# Side-chain edits in a minibinder against a glucose-subfamily PTS IIA component

A histidine, set in a strand among hydrophobic residues, is the most distinctive feature of the surface considered here. It belongs to the target, a PTS system IIA component of the glucose subfamily from Erysipelotrichales.

Target sequence: MPERVNIMFVKLRKKKQMHMNAVVSGEQLPAENIKDEIFAQQLLGKTFAIKPQDDMITAPVSGTLEVLYPTGHAFAIRMENGAGVLVHIGIDTVSLKGKGFQIFCKQGDKVKQDQPIVRCNVENLVAEGYDMTVMMIVTQLPADAKDVSFISKRNISQGDAVGTFV

Starting minibinder, 69 residues: DEEFRRMIERMADKELGDLILDLAKEIVNEDKYSPEEHERLIRLAVIARKEMKARKASGDVRTKSRAAQ

All structures and effects on binding were computed by prediction, and none was measured. Each round edited the working design, meaning the best design so far, and was compared with it. The starting design could not be placed reliably on the target.

## D31M + I42F + R49Y

D31M + I42F + R49Y came out behind in the prediction. The edits removed charges from a binder loop and helix 3 and put two aromatic rings on that helix. Neither version had a dependable pose, so no contact or single edit could be blamed.

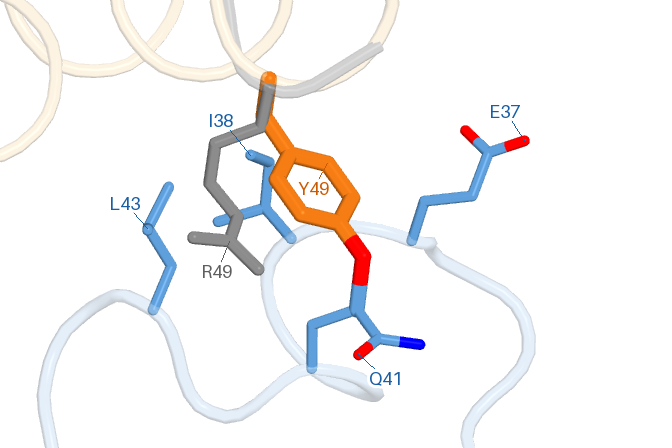
R49Y near target I38, Q41 and L43, with the old binder laid onto the new pose, the old side chain gray, the new one orange and target residues blue. These views use one predicted model apiece and draw its polar contacts as dashes; the discussion ignores those that don't recur across predictions.

## N29I

N29I was computed to be unfavorable. It replaced a polar amide with a branched hydrocarbon in the loop after binder helix 2, and the binder's position remained uncertain.

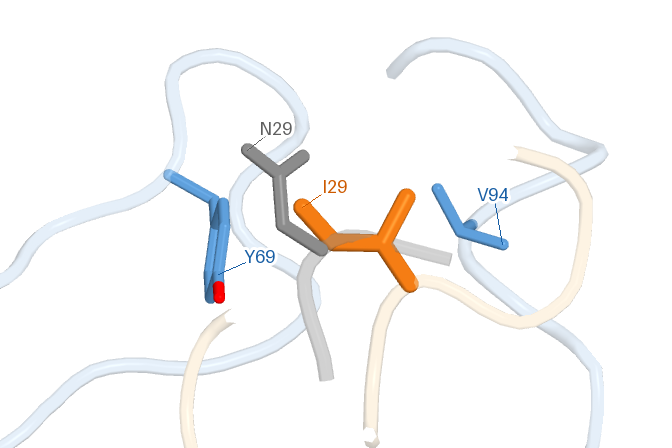
N29I with target Y69 and V94.

## E30D

With E30D, predicted affinity was lower. This binder loop residue kept its charge but lost one carbon of reach. Without a reliable pose, the cost could not be traced to a partner.

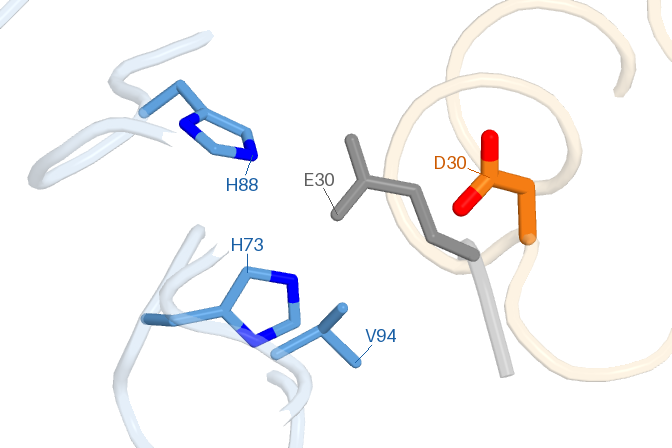
E30D with target H73, H88 and V94.

## V46Y

V46Y gave a poorer predicted binder. A bulky phenol replaced a compact side chain on binder helix 3, but the complex was too uncertain to show whether crowding was responsible.

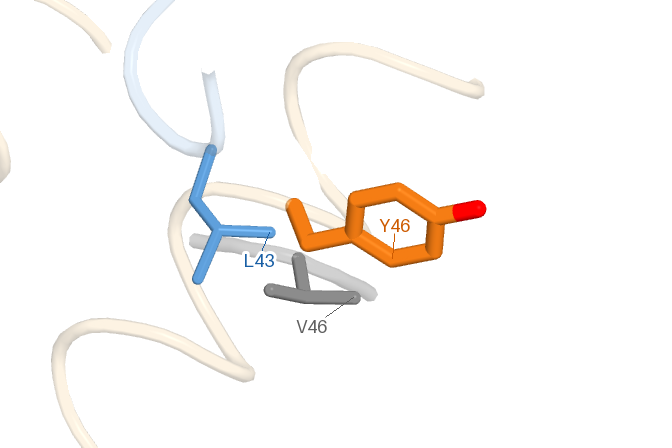
V46Y beside target L43.

## R49K

R49K also fell behind in the prediction. Lysine preserved the positive charge on binder helix 3 while offering fewer hydrogen-bond donors than arginine. No trustworthy contacts were available to test that explanation.

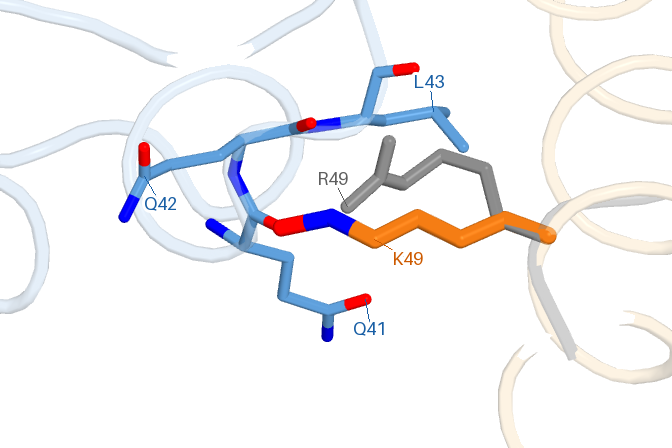
R49K near target Q41, Q42 and L43, with the old binder laid onto the new pose.

## V28S

Predicted affinity dropped with V28S. The end of binder helix 2 traded hydrophobic surface for a small hydroxyl, and the docking stayed unresolved.

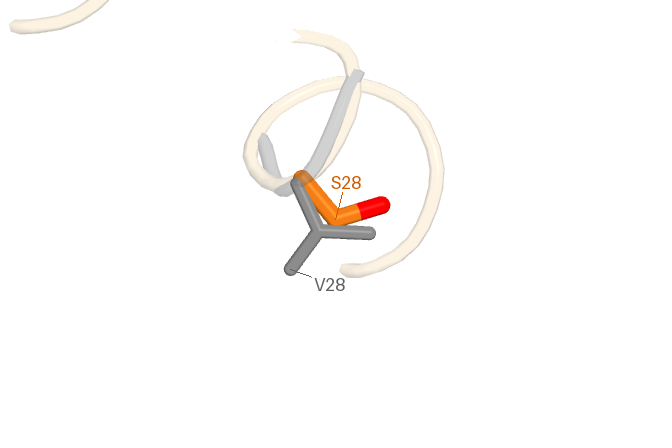
V28S, with the old binder laid onto the new pose and no target residue close enough to draw.

## D18W

The computed effect of D18W was unfavorable. A large indole replaced a carboxylate early in binder helix 2, without settling the binder on the target.

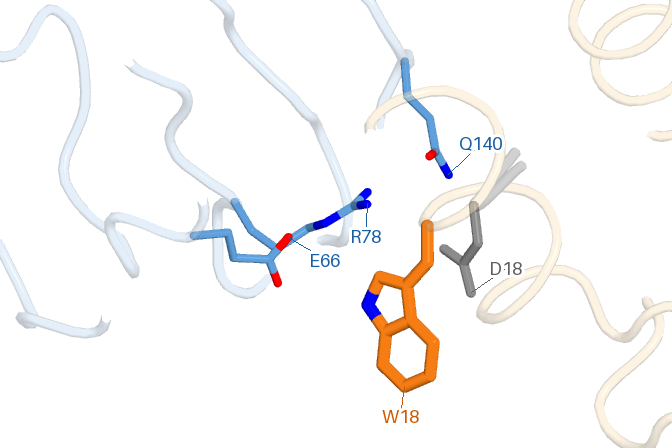
D18W with target E66, R78 and Q140.

## A24N

A24N was a poorer predicted binder than the working design. Asparagine is larger and more polar than alanine and less suited to a helix, here binder helix 2. The uncertain poses could not separate these effects.

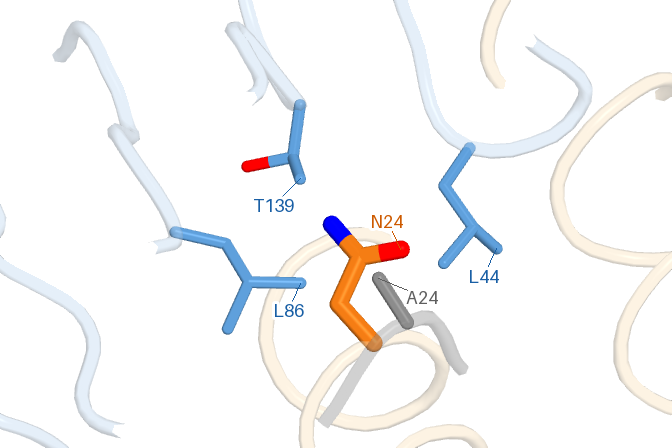
A24N with target L44, L86 and T139.

## V28Q

V28Q came out behind in the prediction, again without a reliable pose. Both a short and a long polar residue had now fared worse than valine, suggesting that binder position 28 preferred a hydrophobic side chain.

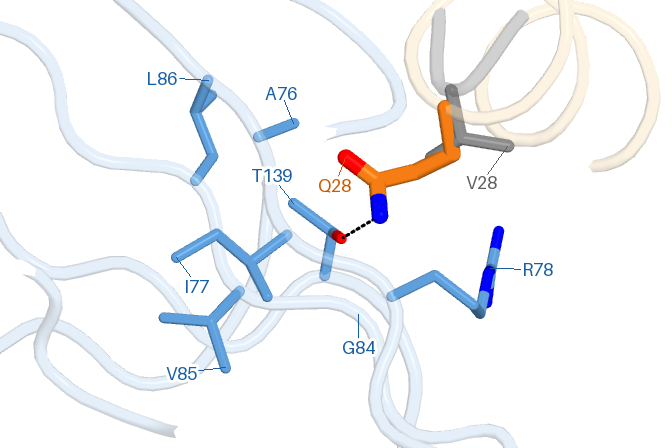
V28Q near target A76, L86 and T139, with the old binder laid onto the new pose.

## R49A

R49A lowered predicted affinity. Trimming this helix 3 side chain to a methyl group left the binder's placement in doubt. As lysine had also lost, charge alone seemed insufficient to replace arginine. The starting sequence remained the working design.

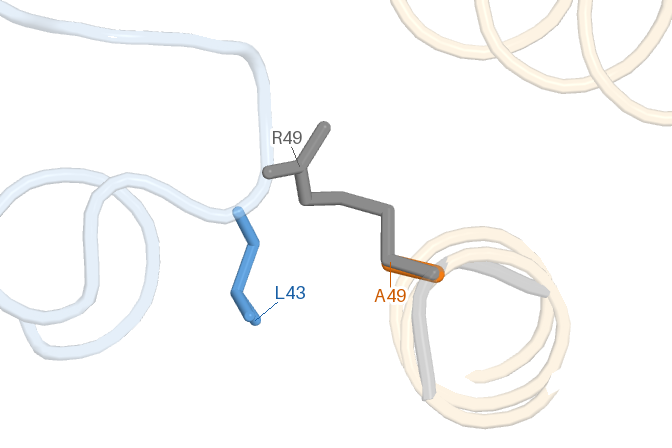
R49A near target L43, with the old binder laid onto the new pose.

## I27V + A45V

I27V + A45V came out ahead in the prediction and became the working design. The binder now had a credible pose, in which V27 on helix 2 and V45 on helix 3 both rested against target L44. Shrinking one side chain while enlarging the other may have shaped a better hydrophobic seat for that leucine, although neither edit was tested alone.

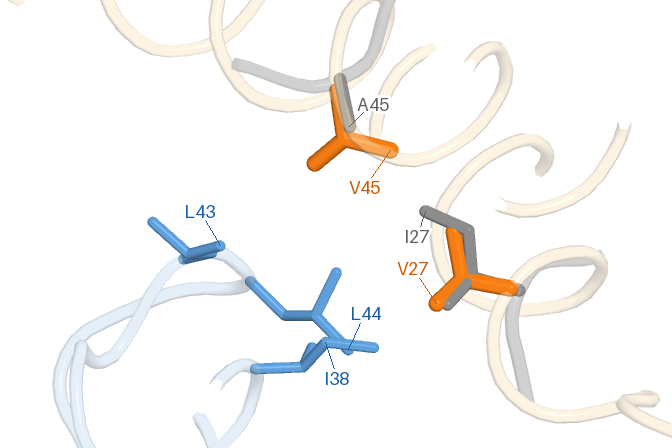
I27V + A45V with target I38, L43 and L44.

## I42V

I42V was computed to be favorable and was carried forward. On binder helix 3, isoleucine had touched target I38, while the smaller valine met both I38 and L43. Removing one carbon plausibly let the helix settle closer to this greasy patch.

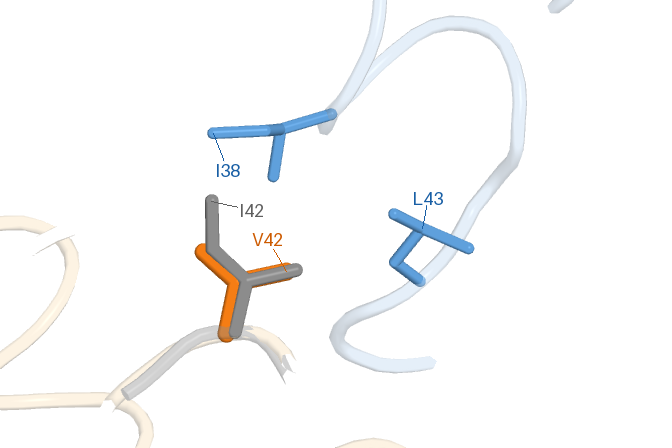
I42V with target I38 and L43.

## L21F

With L21F, predicted affinity was far higher, and the edit was kept. The leucine on binder helix 2 had leaned on target R78. Phenylalanine retained that contact and extended across E66, A76 and G84 on the target's strands. Alanine and glycine leave room on a sheet, which a flat ring probably filled well, flanked by the aliphatic parts of the charged residues.

Binder K25 also gained a salt bridge to target E66, while binder D22 came close to that same negative charge, a possible penalty.

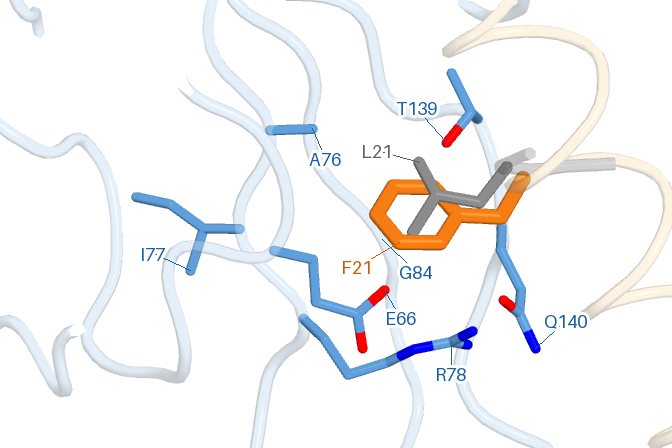
L21F with target E66, A76, R78 and G84.

## I20Y + N29E + E30V

I20Y + N29E + E30V fell far behind in the prediction, and the reliable pose was lost. In the working design, I20 on helix 2 only grazed target T139. In the binder's loop, N29 lay against target Y69, while E30 hydrogen-bonded to target H73 and H88 and also packed against H88.

Valine could not make those side-chain hydrogen bonds, which offered one explanation. The new charge at 29 or the bulk at 20 could also have contributed, and all three edits were discarded.

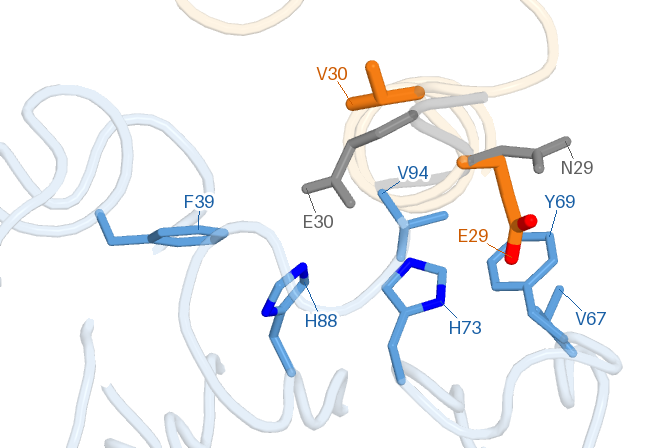
N29E + E30V near target Y69, H73 and H88, with the variant laid onto the earlier design's pose.

## F21Q

F21Q was a poorer predicted binder, so phenylalanine stayed. Glutamine formed hydrogen bonds to target E66 and T139 and still touched G84, but gave up packing against E66, A76 and R78. Together with the leucine result, this suggested that broad, flat coverage mattered more here than polar bonds, which must compete with water.

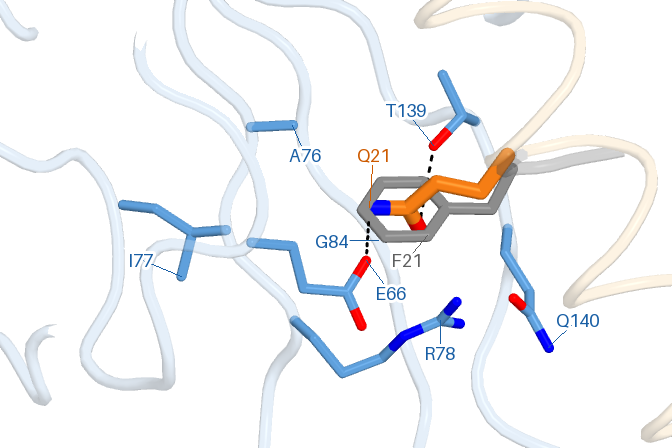
F21Q with target E66, A76, R78, G84 and T139.

## K25A + V27I + R62N

K25A + V27I + R62N raised predicted affinity and became the working design. On binder helix 2, A25 lost the lysine's salt bridge to target E66 and its packing against A76, but kept the V67 contact and the backbone hydrogen bond to Y69. Restored I27 touched target L44, as valine had. Binder position 62, in a loop, made no lasting target contact in either form.

Elsewhere, binder V28 lost contact with target A74, and binder V45 with target L44. Binder D22 was no longer close to target E66, and relief of that repulsion may have offset these losses. No edit was isolated, but the result showed that neither the K25 salt bridge nor valine at 27 was essential in the prediction.

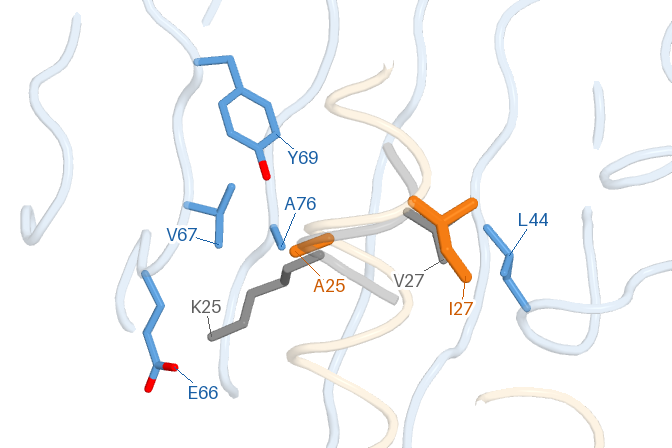
K25A + V27I with target L44, E66, V67, Y69 and A76.

## The resulting design

The best design overall carried L21F + K25A + I42V + A45V + R62N. It came out far ahead of the start in the prediction, with a confidently modelled interface.

Final sequence: DEEFRRMIERMADKELGDLIFDLAAEIVNEDKYSPEEHERLVRLVVIARKEMKARKASGDVNTKSRAAQ

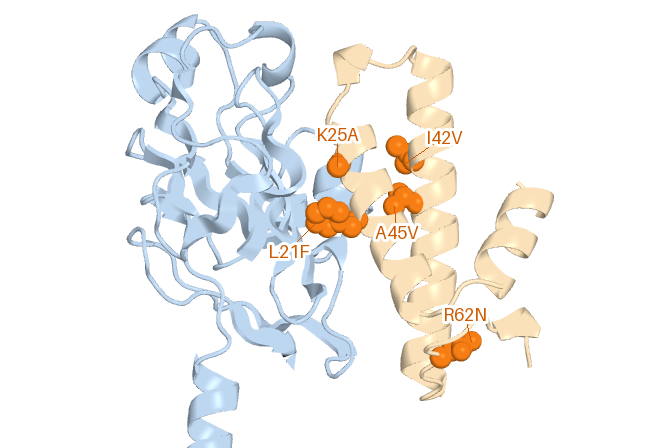
The whole final complex, with the target pale blue, the binder pale orange and side chains differing from the start as orange spheres.

## What the predictions favor against this target

The predictions favored a hydrophobic face on binder helix 2, led by an aromatic ring at 21 covering target E66, A76, I77, R78 and G84. Small side chains followed, with A24 against target L44 and T139 and A25 against V67. Branched residues completed the face, I27 meeting target L44 and V28 meeting F39, L86 and H88. On helix 3, compact valines suited the target's greasy patch, V42 touching I38 and V46 touching L43.

Polar residues bordered this core. Binder D18 formed a salt bridge with target R78, as did binder D31 with K97, and binder K56 hydrogen-bonded to the backbone of target A145. Binder R49 lay over target L43 and L44 and hydrogen-bonded to the backbone of Q42 and L43, a dual role suited to arginine. In the binder's loop, N29 against target Y69 and E30 against V94 appeared worth keeping, although the earlier hydrogen bonds from E30 to the histidines were absent from the final model.

The predictions argued against leucine or glutamine at 21, polar residues at 24 or 28, large aromatics at 18 or 46, isoleucine at 29, a shorter acid at 30, and lysine or alanine at 49. Apart from those at 21, these edits were judged before a reliable pose existed, so their link to the final contacts remained an inference.